Designing a minibinder against a Staphylococcus HNH endonuclease

The target is a putative phage-associated HNH family endonuclease from Staphylococcus, possibly just one domain of it: MVEWKDITGYEGLYKISNCGDVWSCNKQVVLKNNDNGNGYYRVSLYKNGTTKSMYVHRLVALNFIPKADGKNIVNHIDENTTNNNVNNLEWCNHKENYLHGNTSKKSVESRRNSDAWKRSVDKKGVAVIGVNIKTNQILKYKSVAEAGRNGFVRERISLCINGKLDKHRGYKWSKAN

The starting binder has 67 residues: SKEAIQQLMEQFAEIAAEFAENFKIILGTPFNPNDPDDLEDFESLMKRFQDFMKQFEHDLDELLLDQ

This is the structural model for those sequences.
Amino acid sequence: MVEWKDITGYEGLYKISNCGDVWSCNKQVVLKNNDNGNGYYRVSLYKNGTTKSMYVHRLVALNFIPKADGKNIVNHIDENTTNNNVNNLEWCNHKENYLHGNTSKKSVESRRNSDAWKRSVDKKGVAVIGVNIKTNQILKYKSVAEAGRNGFVRERISLCINGKLDKHRGYKWSKAN
Amino acid sequence: SKEAIQQLMEQFAEIAAEFAENFKIILGTPFNPNDPDDLEDFESLMKRFQDFMKQFEHDLDELLLDQ
């Protein structure tokens, strides 16, 4: 259900919807979004003879989503920067935003494996998995050290496991647990 | 806000220091620039660094525009 609120500081002048539409009370229209080439929608708001350009996703979050201390950046959960529906937006900080955009999808499998797999790995003796990027062939090793004895650079495997490097020698490396 | 920008800069510095250490690890372990696998590993980290810089630029702009 579409909900409209007065934009804070622009009461009686502009409204924002939970879907990312900005209504001009004076013009009686939904404003056209601007895009400066970076894929993020912006609008220009006029008040008292001055103009302020604002990001639409930020307007939605400021008016519909309670903000926790220290979370001052608005993230698009689906990574589509034109989807400004409130349910696709969240407050975060720069570190969280960077981690979401680079490792969130890749680390879901690793995190799941860590939580449930940890007990299974001790039983099965597999601690490290390498998946070949081209063939999807799977290598399994008891430890990073064992992989290191099999033609890989142990320190670079550790970078992959810690989410700091995407691949090493054609494999995506992850903890089995 | 001033606090928000300061937090962003502190987090940027922390992450940038991590990248510097990770580059040292790749270049400081046996690294052969003529080996395509070693070069690919380096290029993979460079791509992540470029993506990090793009995200920082946007996050900074988001906060600066807000003022």

The binder's two helices and connecting loop span a site running from target Tyr55, Arg58 and Ile73, past the helix bearing His94 and Tyr98, to a basic patch around Arg156, Lys167 and Arg169. All structures and binding effects here come from computation, not experiment. Each variant is made from, and compared with, the best design so far, and every substitution is in the binder.

1. Q: Thr29 touches target Val153, Glu155 and Arg156, Asp59 hydrogen-bonds to target His94 and Asn97, and Leu63 rests on target Asn72 and Ile73. In which direction does tyrosine in place of both Thr29 and Asp59, with tryptophan in place of Leu63, push predicted binding? A: Downward, so the starting design stays. No reliable binding arrangement emerges. Three bulky rings may crowd the interface, but none can be blamed individually.

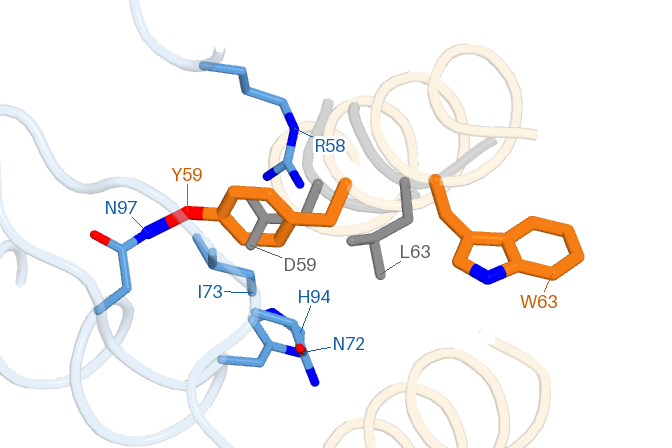
Tyrosine for Asp59 and tryptophan for Leu63 near target Ile73 and His94, with old side chains gray, new ones orange and target residues blue. Here and below, any dashes link polar atoms that lie close in one sampled model; the description keeps to bonds found in a majority of the models.

2. Q: In the first helix, Ala4 touches target Asn72 and Leu8 touches target His94. How does a variant with asparagine in place of Ala4 and lysine in place of Leu8 bind? A: More weakly, by prediction, and it is dropped. Its placement is uncertain; polar side chains may be poor replacements for these nonpolar contacts.

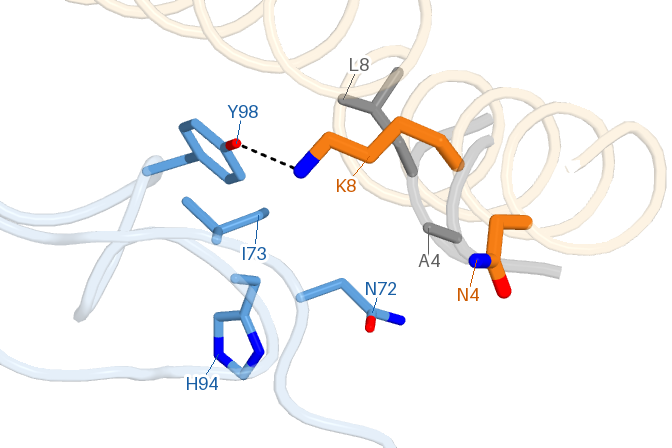
Asparagine for Ala4 and lysine for Leu8, with target Asn72 and His94.

3. Q: Ile15 lies against target Lys95 and Tyr98, Phe52 against the same tyrosine, and Glu40 pairs with target Lys167. Does leucine in place of both Ile15 and Phe52, with aspartate in place of Glu40, make the binder less effective? A: No, it is predicted to be more effective, and all three carry forward. The leucines keep their partners, Asp40 keeps the salt bridge, and binder Gln55 now reaches target His94. The fit around Tyr98 may improve, though credit cannot be divided.

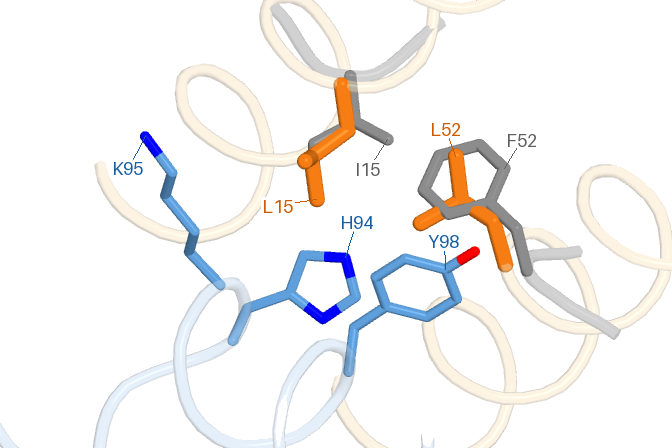
Leucine for Ile15 and Phe52, with target Lys95 and Tyr98.

4. Q: Asp41 bonds with target Arg156, His168 and Arg169, Asp59 with target His94 and Asn97, and Leu63 covers target Ile73. Is asparagine in place of both aspartates, with serine in place of Leu63, expected to enhance or reduce affinity? A: Expected to reduce it greatly, so the variant is discarded. It cannot be placed with confidence. Removing two charges and a hydrophobic contact probably weakens widely separated parts of the interface together.

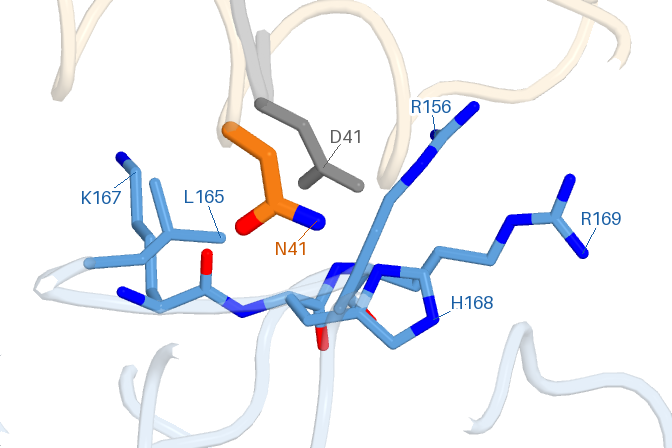
Asparagine for Asp41, overlaid on the earlier design's pose, with target Arg156, His168 and Arg169.

5. Q: Ile26 touches target Arg156 and Leu165, Leu52 target Tyr98, and His58 target Tyr40 and Tyr55. Would you keep or drop leucine in place of Ile26 with phenylalanine in place of both Leu52 and His58? A: Either way; predicted binding hardly shifts, and the best design so far stands. Leu26 loses Arg156, Phe52 stays on Tyr98, and Phe58 adds target His57. Gains and losses may cancel.

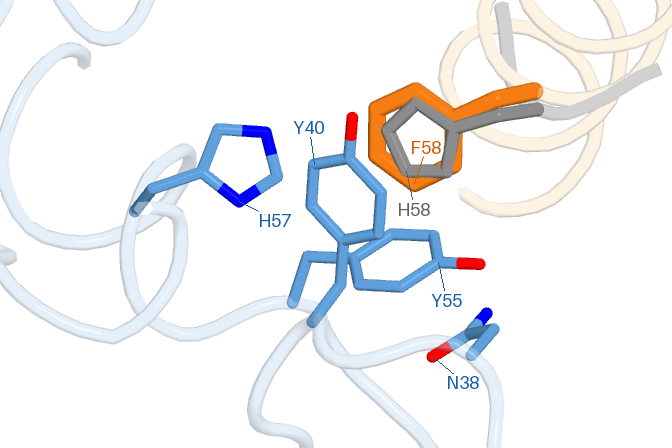
Phenylalanine for His58, with target Tyr40, Tyr55 and His57.

6. Q: Leu8 touches target His94, while Arg48, in the second helix, pairs with target Asp166 and hydrogen-bonds to the backbone of target Gly163. Which way do valine in place of Leu8 and lysine in place of Arg48 move predicted binding? A: Upward, and both are retained. Val8 touches target Ile73 as well as His94. Lys48 gives up Gly163 but keeps the salt bridge and leans on target Lys164. Each preserves its chemistry in a smaller side chain that may fit better; either could be responsible.

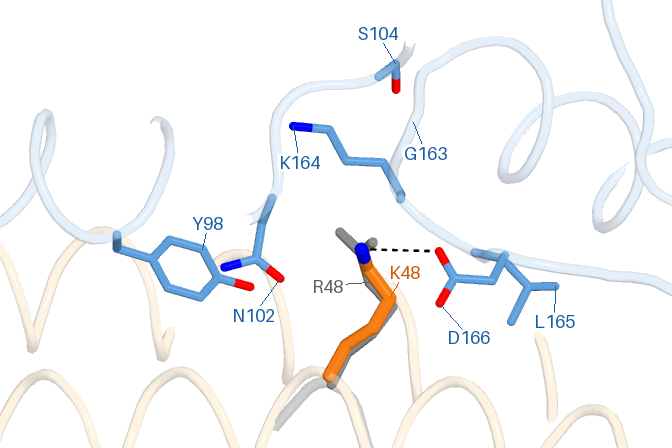
Lysine for Arg48, with target Gly163, Lys164 and Asp166.

7. Q: Phe19 rests on target Tyr98, Ile25 on target Leu159, and Asp59 bonds with target His94 and Asn97. How does the binder fare with tyrosine in place of Phe19 and glutamate in place of both Ile25 and Asp59? A: It is predicted to bind far more weakly and is set aside. Yet Tyr19 gains a hydrogen bond to Tyr98, and Glu59 keeps both of its predecessor's. Glu25 lies against Leu159 and the like-charged target Glu155, a possible penalty, and binder Ile26 loses its backbone bond to target Arg156. The cause is not isolated.

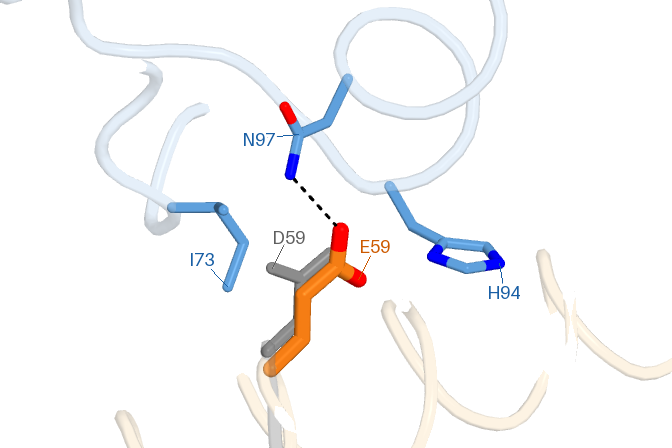
Glutamate for Asp59, with target Ile73, His94 and Asn97.

8. Q: Asp41 forms a salt bridge with target Arg156 and hydrogen bonds with target His168 and the Arg169 backbone. Does tryptophan in place of Asp41 make the binder less effective? A: Yes, less effective in the prediction, so aspartate stays. The binder shifts, Trp41 meets target Trp117 and Ser120, and contacts with target Tyr98, Leu159 and Lys164 are lost. A large neutral ring apparently cannot stand in for a small acid in this basic patch.

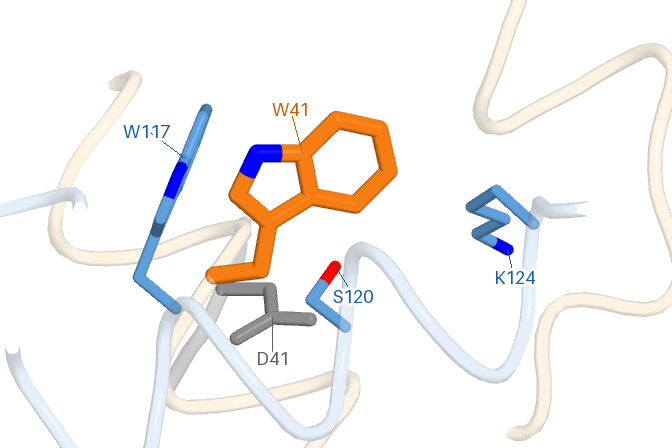
Tryptophan for Asp41, with the old binder overlaid on the new pose, near target Trp117 and Ser120.

9. Q: Leu63, late in the second helix, lies against target Asn72 and Ile73. Is glutamate in place of Leu63 expected to raise or lower affinity? A: Expected to lower it sharply, and leucine remains. No dependable complex is found. This lone substitution suggests that the surface of Ile73 needs a nonpolar partner and tolerates a charge poorly.

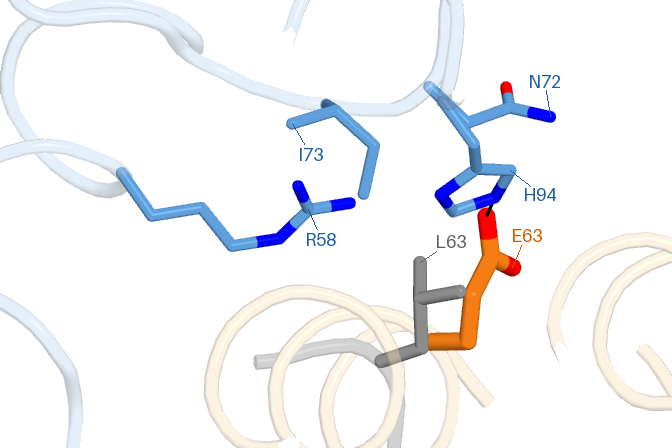
Glutamate for Leu63, with target Asn72 and Ile73.

10. Q: Phe19, in the first helix, sits against target Tyr98. Would you keep or drop histidine in place of Phe19? A: Either would do; computed binding is about the same, and phenylalanine stays. His19 trades the packing for a hydrogen bond to Tyr98, apparently an even exchange.

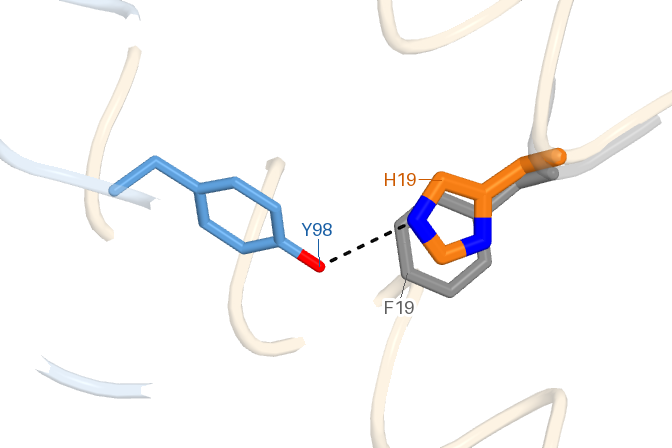
Histidine for Phe19, with target Tyr98.

11. Q: Ile26 touches target Arg156 and Leu165, and its backbone hydrogen-bonds to that arginine. Where does valine in place of Ile26 push predicted binding? A: Nowhere much, so isoleucine remains. Val26 loses the packing but keeps the backbone bond. As with leucine earlier, the exact shape of this nonpolar side chain seems to matter little.

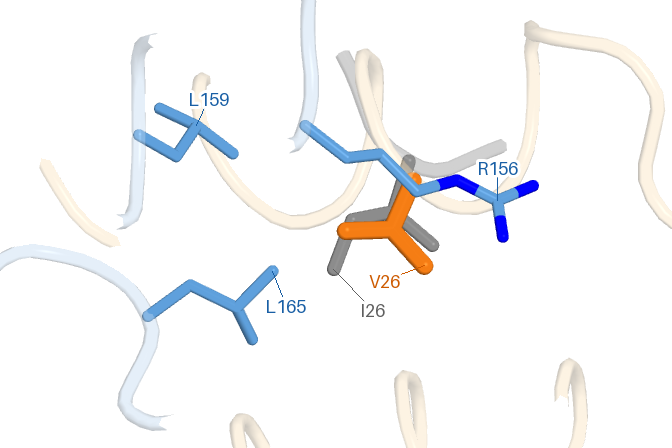
Valine for Ile26, with target Arg156, Leu159 and Leu165.

12. Q: Asp66, next to the binder's last residue, pairs with target Arg58 and makes a backbone hydrogen bond to target Lys52. How does the variant with glycine in place of Asp66 bind? A: About as well, by prediction, and it is not adopted. Gly66 only grazes Arg58. The lost salt bridge may be worth little because it lies at the helix end and binder Glu62 also pairs with that arginine.

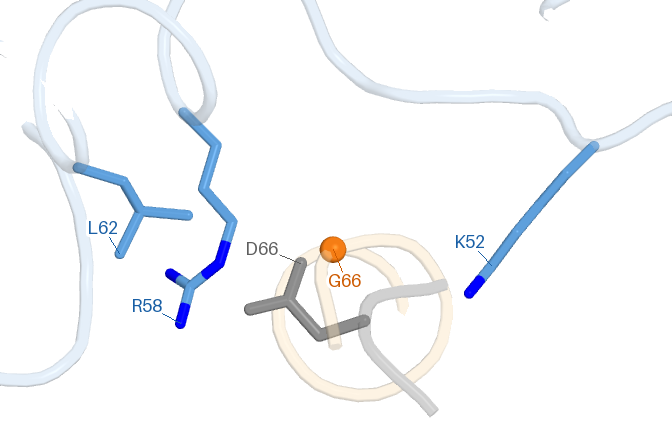
Glycine for Asp66, with target Lys52 and Arg58.

13. Q: Gln7 hydrogen-bonds to the backbone of target Gly70, Asp61 to target Tyr55, and Asp66 pairs with target Arg58. Does arginine in place of both Gln7 and Asp61, with asparagine in place of Asp66, make the binder less effective? A: Yes, far less in the prediction, and the variant is dropped. Its position on the target is unresolved. Since glycine showed the charge at 66 to be dispensable, suspicion falls on the arginines, which bring positive charge to an already basic site.

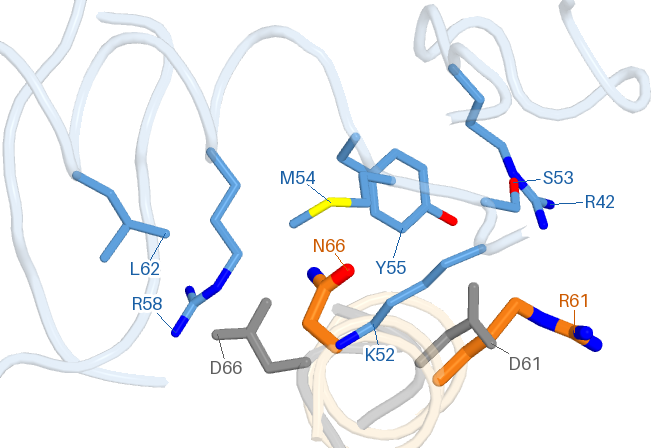
Arginine for Asp61 and asparagine for Asp66, overlaid on the earlier design's pose, with target Tyr55 and Arg58.

14. Q: Asp41 engages target Arg156, His168 and Arg169, and Leu52 touches target Tyr98. Are valine in place of Asp41 and lysine in place of Leu52 expected to enhance or reduce affinity? A: Expected to reduce it severely; neither is kept. No convincing arrangement appears. Valine cannot form the salt bridge, and lysine puts a charge where nonpolar residues have served, so both may contribute.

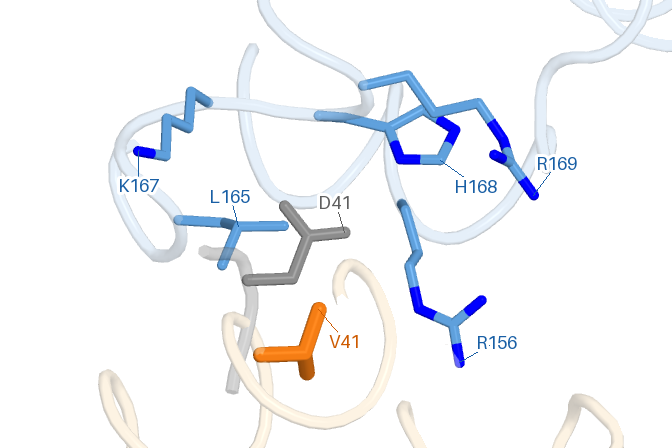
Valine for Asp41, with target Arg156, His168 and Arg169.

15. Q: Phe56, in the second helix, lies against target His94. Would you keep or drop leucine in place of Phe56? A: Drop it; predicted binding suffers. Leu56 still touches His94, while binder Val8 loses target Ile73. The contacts explain little, but a broad aromatic face may suit the histidine better.

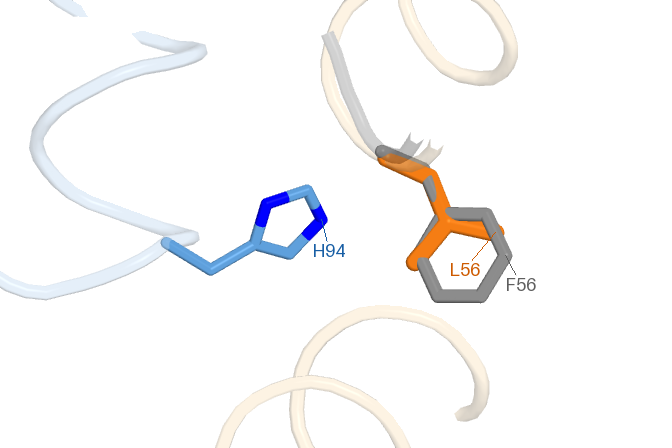
Leucine for Phe56, with target His94.

16. Q: Leu15 rests on target Lys95 and Tyr98, and Asp59 bonds with target His94 and Asn97. In which direction do arginine in place of Leu15 and histidine in place of Asp59 push predicted binding? A: Steeply downward, and both are rejected. The binder has no trustworthy placement. Arginine may be repelled by Lys95, and histidine may disrupt the hydrogen bonds that aspartate makes.

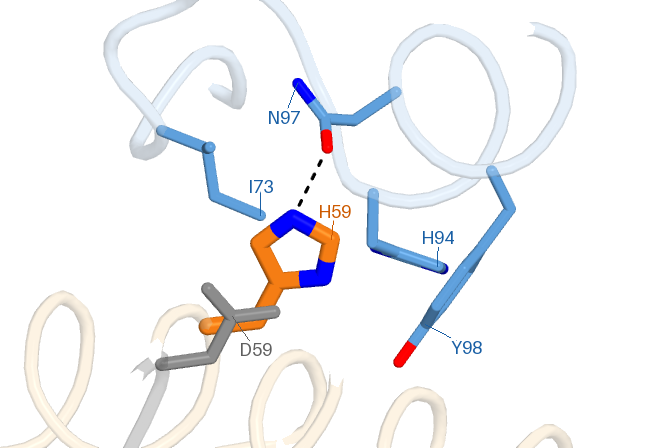
Histidine for Asp59, with target His94 and Asn97.

17. Q: Ser44, in the second helix, touches target Lys167. How does the variant with glutamine in place of Ser44 bind? A: More tightly, by prediction, and it is kept. Gln44 touches target Leu165 and Lys167 and hydrogen-bonds to the backbone of target Asp166 and Lys167. Binder Asp37 gains a salt bridge to target Arg169, while binder Asp41 loses its bond to that residue's backbone. The longer amide probably helps by reaching loop backbone that serine cannot.

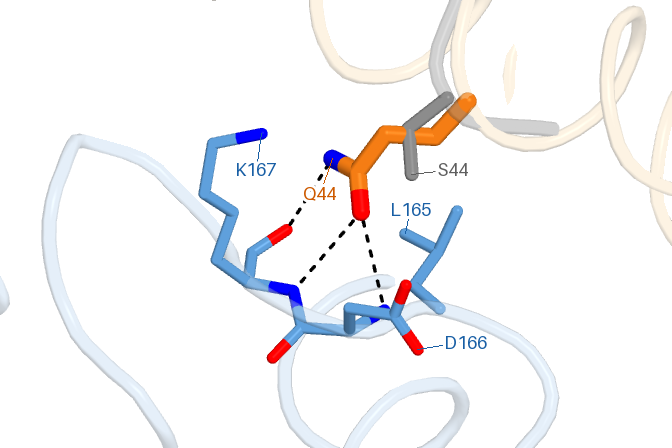
Glutamine for Ser44, with target Leu165, Asp166 and Lys167.

The best design overall carries Val8, Leu15, Asp40, Gln44, Lys48 and Leu52. It has a confidently modelled interface and is predicted to bind far better than the start: SKEAIQQVMEQFAELAAEFAENFKIILGTPFNPNDPDDLDDFEQLMKKFQDLMKQFEHDLDELLLDQ

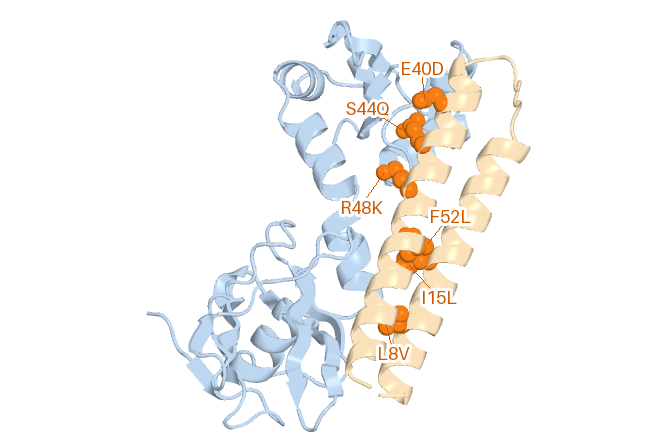
The final complex, target pale blue and binder pale orange, with side chains that differ from the start as orange spheres.

What does this target want from a binder? At the basic patch, the predictions favor acids, notably Asp41 facing target Arg156, along with glutamine at 44 to bond with the loop backbone. They favor a nonpolar face over target Ile73, His94 and Tyr98: leucine at 63 and phenylalanine at 56, each supported by a single substitution, and compact residues at 8, 15 and 52, tested only in combination. Lysine at 48 suits target Asp166. Aspartate at 59 looks worth preserving, since every variant replacing it is predicted to bind worse, though each has other substitutions too.

Binder positions 19, 26 and 66 tolerate some change. The predictions argue against bulk or loss of charge at 41, charges on the nonpolar face and, less certainly, added arginines facing this basic site.